Substitutions in a nanobody directed at a Rieske domain-containing protein

The target was a Rieske domain-containing protein from Desulfobulbales, and the sequence used may represent just one of its domains.

Target sequence: MSTKFSRRSLLAWLGGLALALPLFRFIGFKVPRKPIYIEIHKSAPTNGVIVNSNFILFDKDDSCWALSRKCTHLGCKLNYLEEMDILECPCHQSKFNSTTGAVIEGPAKKPLQFYTVEKRDNDPLYVVTI

Starting nanobody sequence: QVQLQESGGGLVQAGGSLRLSCAASGRIPSNLIVGWFRQAPGKEREFVAAVLRSSPYTYYADSVKGRFTISRDNAKNTVFLQMNSLKPEDTAVYYCAGMRPGGGIVEAENYDYWGKGTQVTVSS

This is the structural model for those sequences.
Amino acid sequence: MSTKFSRRSLLAWLGGLALALPLFRFIGFKVPRKPIYIEIHKSAPTNGVIVNSNFILFDKDDSCWALSRKCTHLGCKLNYLEEMDILECPCHQSKFNSTTGAVIEGPAKKPLQFYTVEKRDNDPLYVVTI
Amino acid sequence: QVQLQESGGGLVQAGGSLRLSCAASGRIPSNLIVGWFRQAPGKEREFVAAVLRSSPYTYYADSVKGRFTISRDNAKNTVFLQMNSLKPEDTAVYYCAGMRPGGGIVEAENYDYWGKGTQVTVSS
């Protein structure tokens, strides 16, 4: 008794798989991304600002928040300018408010994304969800 | 905890002006964001304008830019909305709202403190 598949049976399975794959990929496009947790093992310095590669964390006046460093114009990495208390894009000089993420000056037109920050009593002192 | 109270609403003809006030009381955070929202009958609450207590920057919905001006008097813990060139489409209940940093300013769900609202009616 052979367990080999016929050519017609193999082609039917391949054809069925080919029809099913786009459906599964389409359904998968709706699955939410898993969150990524970034642990911060230090407290904020005196100015209340922690710079990370993906975000800038603010811990000021009993409030704690994080803003994405990705400029909403073309995705350049934003710098924090402490003297003006803004985020500035080095590519085209868009400016964003450090408290609200709102655009101060274009060419960017959309506000920055916030990331959720959990401030803790014990290490890790902050957990940022991106 | 912050309490917010609006005043200055009323009836005005198209092209007219009104000035709304929002008085804050209680323990007011130094980083409080104060926003104005409005809700017309049968519509969702929409963002109008916002100002920070600690910053000169102001923010406006596109529909009101150039006509409305938000300002603040920190000594009186009061935020003002000067509404000029009023249109019938501006008719709504106007709410003063407050939030701490941590979310976008145009989303009503990010605001923790709300006034009772004041009616603004613009007649044609």

The target site comprised strand residues Lys60, Ser63, Cys64, Trp65, Asp85, Ile86 and Asn97, and loop residues Asp61, Asp62, Thr99, Thr100, Gly101, Ala102, Ile104, Pro111 and Phe114. Numbering is sequential along each chain and follows no antibody scheme. Every structure and binding outcome described here was computed, not measured. Each mutant was made from, and compared with, the best design so far, termed the reference.

1. Changing glycine 104 to tryptophan in CDR3 improved the modelled interface. Glycine had only grazed the target's Phe114, whereas the indole lay against both Pro111 and Phe114, and the residue formed a hydrogen bond to the target's Leu112 backbone. A large aromatic group probably suited this nonpolar patch. The mutant became the reference.

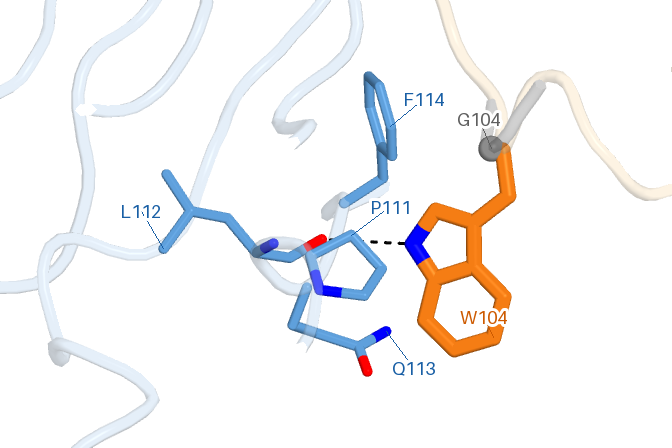
Glycine 104 (old side chain, gray) to tryptophan (new, orange), with target residues Pro111, Leu112 and Phe114 (blue). Here and below, any dashes link polar atoms that lie close in one sampled model; the text goes by what most predictions agree on, which may be fewer bonds.

2. The mutant with tyrosine 57 changed to histidine in CDR2 ranked far lower. Tyrosine had rested against the target's Asn97 and Ile104, but the smaller ring kept only Ile104. The pose also shifted, and the nanobody's Asn31 lost a hydrogen bond to the target's Asp61 backbone. The substitution was not retained.

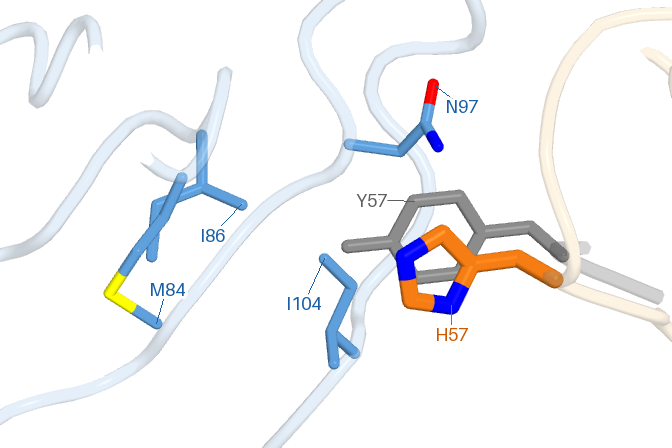
Tyrosine 57 to histidine, with target residues Ile86, Asn97 and Ile104.

3. With tryptophan 104 changed to tyrosine, the modelled interface deteriorated. Tyrosine still covered the target's Pro111 and Phe114 but lacked the hydrogen bond to Leu112. The indole's broader surface or its hydrogen bonding may explain the preference, and tryptophan stayed.

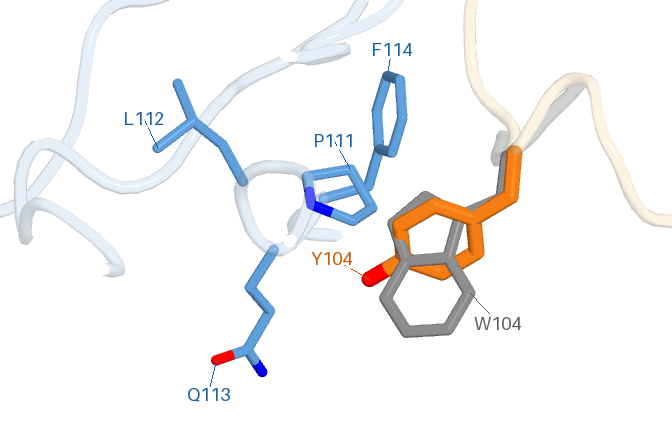
Tryptophan 104 to tyrosine, with target residues Pro111, Leu112 and Phe114.

4. Leucine 52 to alanine together with tyrosine 57 to histidine, both in CDR2, ranked far higher. Leucine had touched the target's Thr99 and Thr100, while alanine met Thr99 alone; histidine again kept only Ile104. In CDR1, Ile33 reached Thr99, Ser30 hydrogen-bonded to the target's Asp61, and Asn31 moved its backbone partner from Asp61 to Lys60. The nanobody's Trp104 lost its bond to Leu112. Comparison with mutant 2 showed that alanine made the difference when histidine was present, perhaps by letting the loops settle around Thr99. Alanine was never tested alone, and both substitutions were carried forward.

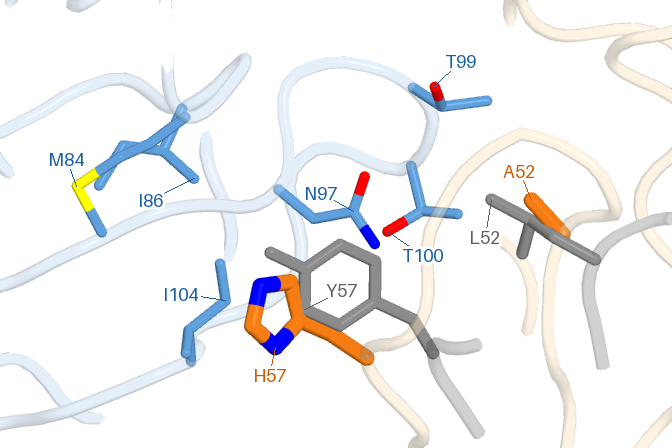
Leucine 52 to alanine and tyrosine 57 to histidine, with target residues Asn97, Thr99, Thr100 and Ile104.

5. Substituting isoleucine 33 to glutamate in CDR1 caused a large deterioration of the modelled interface. Isoleucine had lain against the target's Thr99 and Thr100, whereas the mutant could not be placed reliably. Burying a carboxylate there was probably costly, and isoleucine was kept.

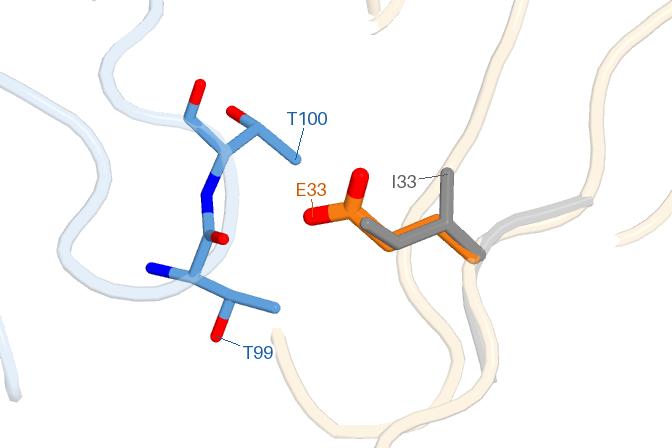
Isoleucine 33 to glutamate, overlaid on the reference pose, with target residues Thr99 and Thr100.

6. The CDR1 substitution of asparagine 31 to histidine ranked higher. Asparagine's hydrogen bond to the target's Lys60 backbone gave way to packing against Lys60, Trp65 and Thr99. The flat imidazole apparently filled this space better than the amide had. This mutant became the reference.

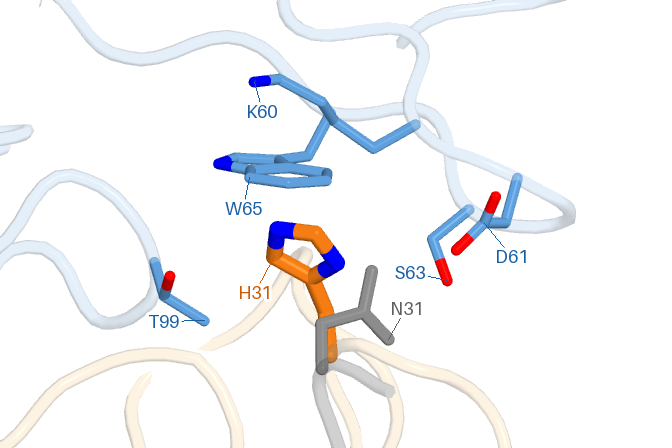
Asparagine 31 to histidine, with target residues Lys60, Trp65 and Thr99.

7. Serine 54 to leucine in CDR2, combined with isoleucine 105 to histidine in CDR3, ranked much lower. Serine had hydrogen-bonded to the target's Thr99, while leucine found no consistent partner. Isoleucine's packing on the target's Thr100 dwindled to glancing contact with Thr100 and Ala102. Either loss could have been responsible, and neither substitution was kept.

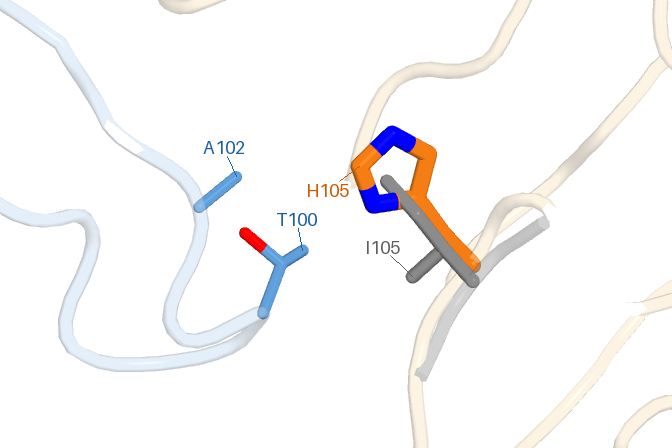
Isoleucine 105 to histidine, with target residues Thr100 and Ala102.

8. The modelled interface deteriorated sharply with isoleucine 33 to leucine and, in CDR3, glycine 103 to arginine. Leucine preserved the contacts with the target's Thr99 and Thr100, and arginine, like glycine, only brushed Phe114. However, the nanobody's His31, Ala52 and Ser54 all lost their interactions with Thr99. The disturbance could not be assigned to either substitution, and both were dropped.

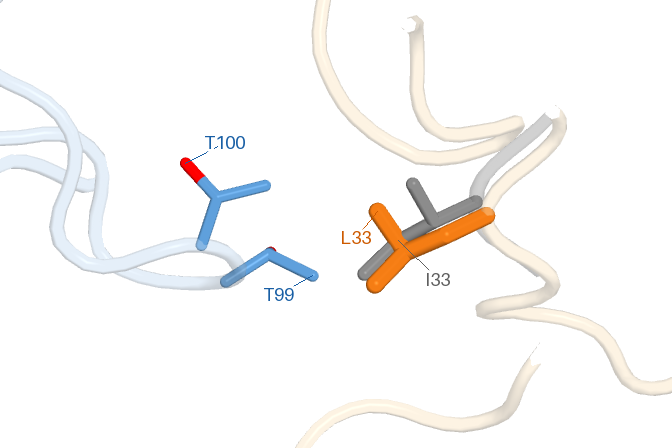
Isoleucine 33 to leucine, with target residues Thr99 and Thr100.

9. Changing proline 101 to aspartate in CDR3 gave a mutant that ranked far lower. Proline had sat against the target's Trp65 and Thr99; with aspartate, no dependable pose emerged. The ring probably supplied both nonpolar contact and loop rigidity, so its replacement would have been doubly costly. The reference stood.

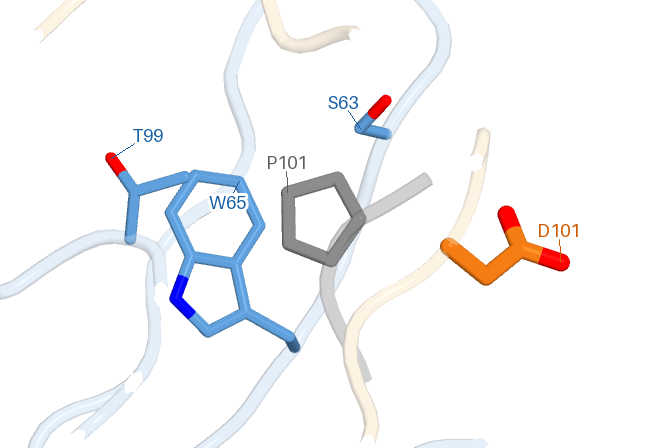
Proline 101 to aspartate, overlaid on the reference pose, with target residues Trp65 and Thr99.

10. Histidine 31 to aspartate greatly degraded the modelled interface. The ring's contacts with the target's Lys60, Trp65 and Thr99 were replaced by an uncertain binding mode. Although Lys60 might have attracted a carboxylate, repulsion from the target's nearby Asp61 and Asp62 may have prevailed. Histidine remained.

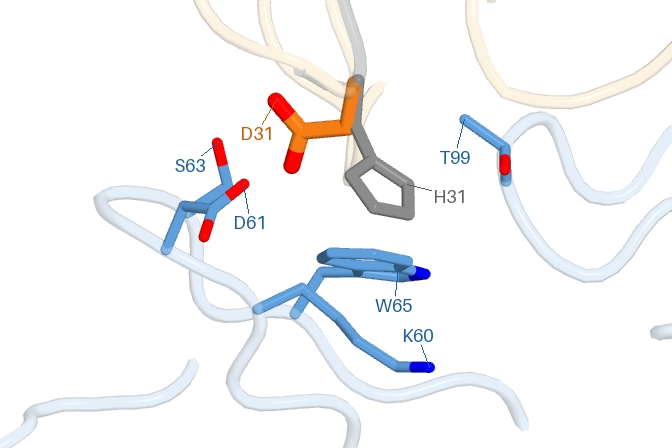
Histidine 31 to aspartate, overlaid on the reference pose, with target residues Lys60, Asp61 and Trp65.

11. Glycine 102 to arginine, in CDR3, left the ranking essentially unchanged. Glycine had skimmed the target's Trp65 and Phe114, and arginine skimmed only Phe114, suggesting that its long side chain stayed largely outside the interface. It was not adopted.

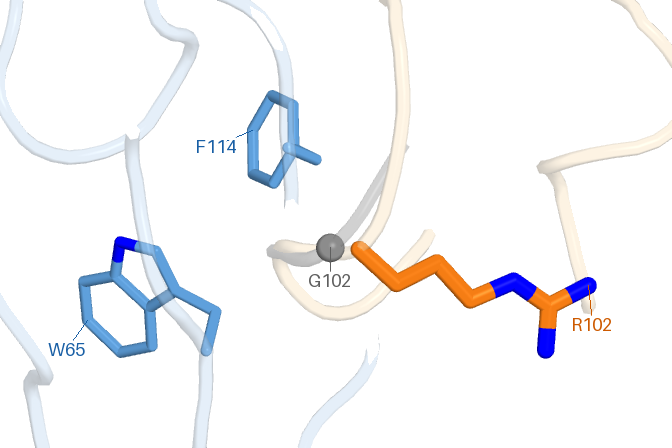
Glycine 102 to arginine, with target residues Trp65 and Phe114.

12. The pairing of tyrosine 59 to glycine in CDR2 with glycine 102 to isoleucine ranked far lower. Tyrosine had covered the target's Ala102, while Gly102 had made only marginal contact, and the mutant had no well-defined pose. Removing the ring or adding a branched side chain could each have contributed. Both were discarded.

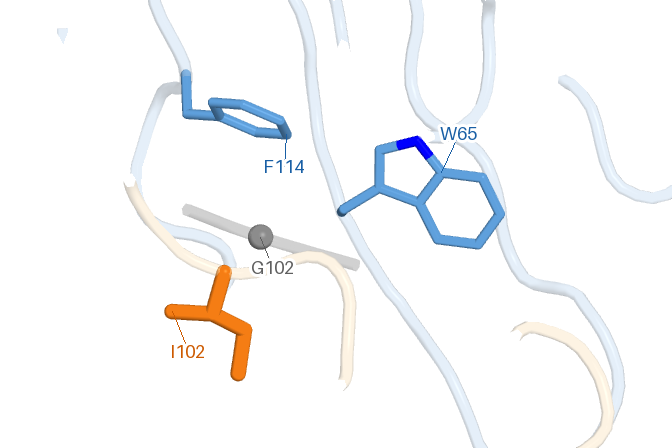
Glycine 102 to isoleucine, overlaid on the reference pose, with target residues Trp65 and Phe114.

13. When histidine 31 to aspartate accompanied tryptophan 104 to glutamate, the modelled interface deteriorated severely. In the reference, histidine met the target's Lys60, Trp65 and Thr99, and tryptophan now lay on Ala102 and Pro111. The mutant's placement was unreliable, as with Asp31 alone, so glutamate's own effect remained unknown. The reference was retained.

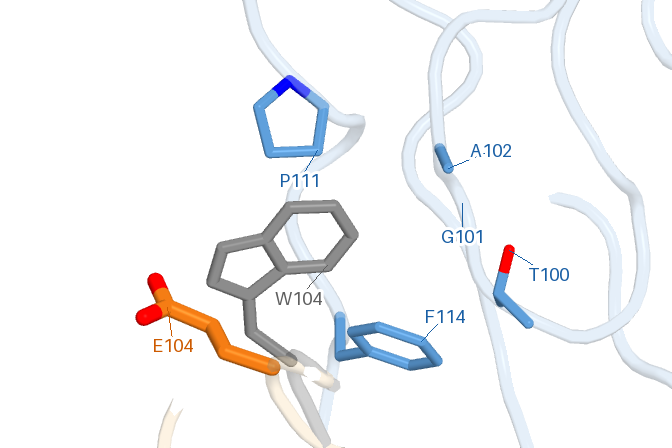
Tryptophan 104 to glutamate, overlaid on the reference pose, with target residues Ala102, Pro111 and Phe114.

14. Histidine 57 to methionine ranked much lower. Methionine kept the target's Ile104 and added Asn97, and the nanobody's Tyr59 gained hydrogen bonds to Asn97 and Thr100. Yet His31 and Ala52 left the target's Thr99, and Trp104 left Ala102. Those losses apparently outweighed the gains, and histidine was kept.

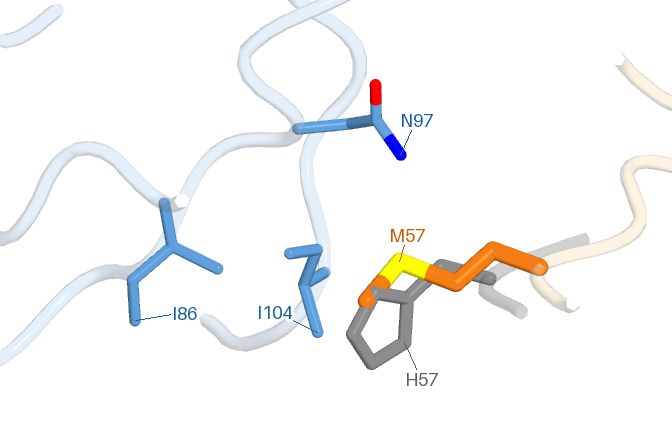
Histidine 57 to methionine, with target residues Ile86, Asn97 and Ile104.

15. Proline 101 to leucine with glycine 103 to aspartate produced a large fall in rank. Proline had contacted the target's Trp65 and Thr99, and glycine had grazed Phe114, but no credible pose was found for the mutant. Loss of the ring would fit mutant 9, although the added charge may also have mattered. Neither substitution was retained.

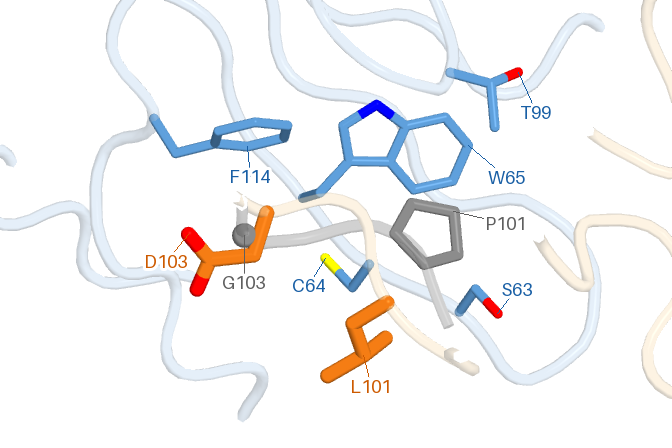
Proline 101 to leucine and glycine 103 to aspartate, overlaid on the reference pose, with target residues Trp65, Thr99 and Phe114.

16. With glycine 103 changed to leucine, the modelled interface held roughly level. Leucine, like glycine, made only slight contact with the target's Phe114, so its extra bulk seemingly went unused. The reference was unchanged.

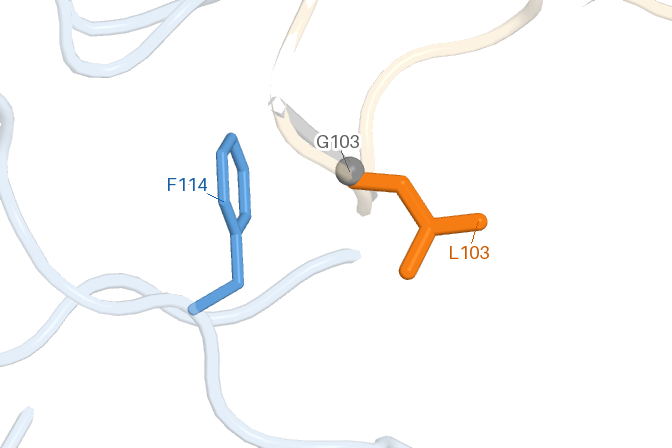
Glycine 103 to leucine, with target residue Phe114.

17. The mutant carrying glycine 102 to serine ranked far lower. Glycine had only skimmed the target's Trp65 and Phe114, yet the serine mutant could not be positioned with confidence. Since the much larger arginine was tolerated, the contacts did not explain this result. Glycine stayed.

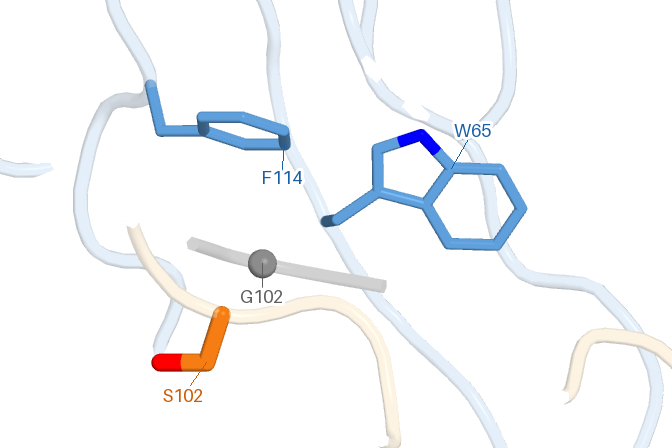
Glycine 102 to serine, overlaid on the reference pose, with target residues Trp65 and Phe114.

The best design overall was mutant 6, which carried His31, Ala52, His57 and Trp104. It ranked far higher than the starting nanobody, and its interface was predicted with confidence.

Final nanobody sequence: QVQLQESGGGLVQAGGSLRLSCAASGRIPSHLIVGWFRQAPGKEREFVAAVARSSPHTYYADSVKGRFTISRDNAKNTVFLQMNSLKPEDTAVYYCAGMRPGGWIVEAENYDYWGKGTQVTVSS

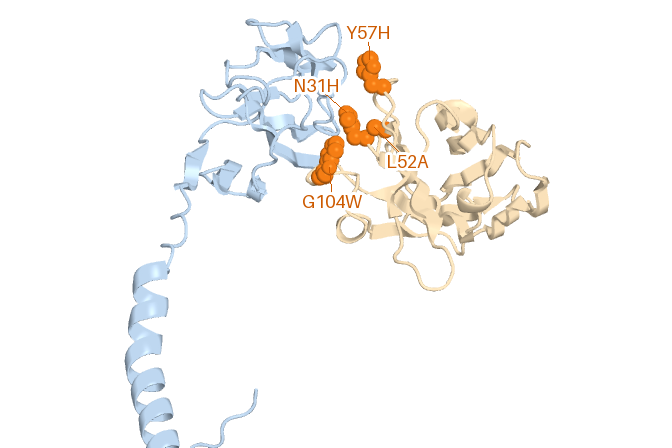
The final complex, with the target pale blue, the nanobody pale orange and side chains differing from the start as orange spheres.

The predictions favored a close fit around the target's Thr99 and Thr100. On the nanobody, this came from a ring at 31 (histidine), nonpolar Ile33 and Ile105, a small alanine at 52 paired with His57, a hydrogen-bonding Ser54, and Pro101, which also met the target's Trp65. Tryptophan was preferred at 104, beside the target's Pro111. The nanobody's Ser30, Ser55 and Arg100, never varied, hydrogen-bonded to the target's Asp61, Asn97 and Asp62 backbone respectively, while Tyr59 covered Ala102.

The predictions disfavored acidic side chains at nanobody positions 31, 33 and 101, methionine at 57, histidine at 57 while Leu52 remained, and serine at 102. Added bulk at 102 or 103 brought no predicted benefit, and new peripheral contacts did not appear to compensate for loosening the fit around the target's Thr99.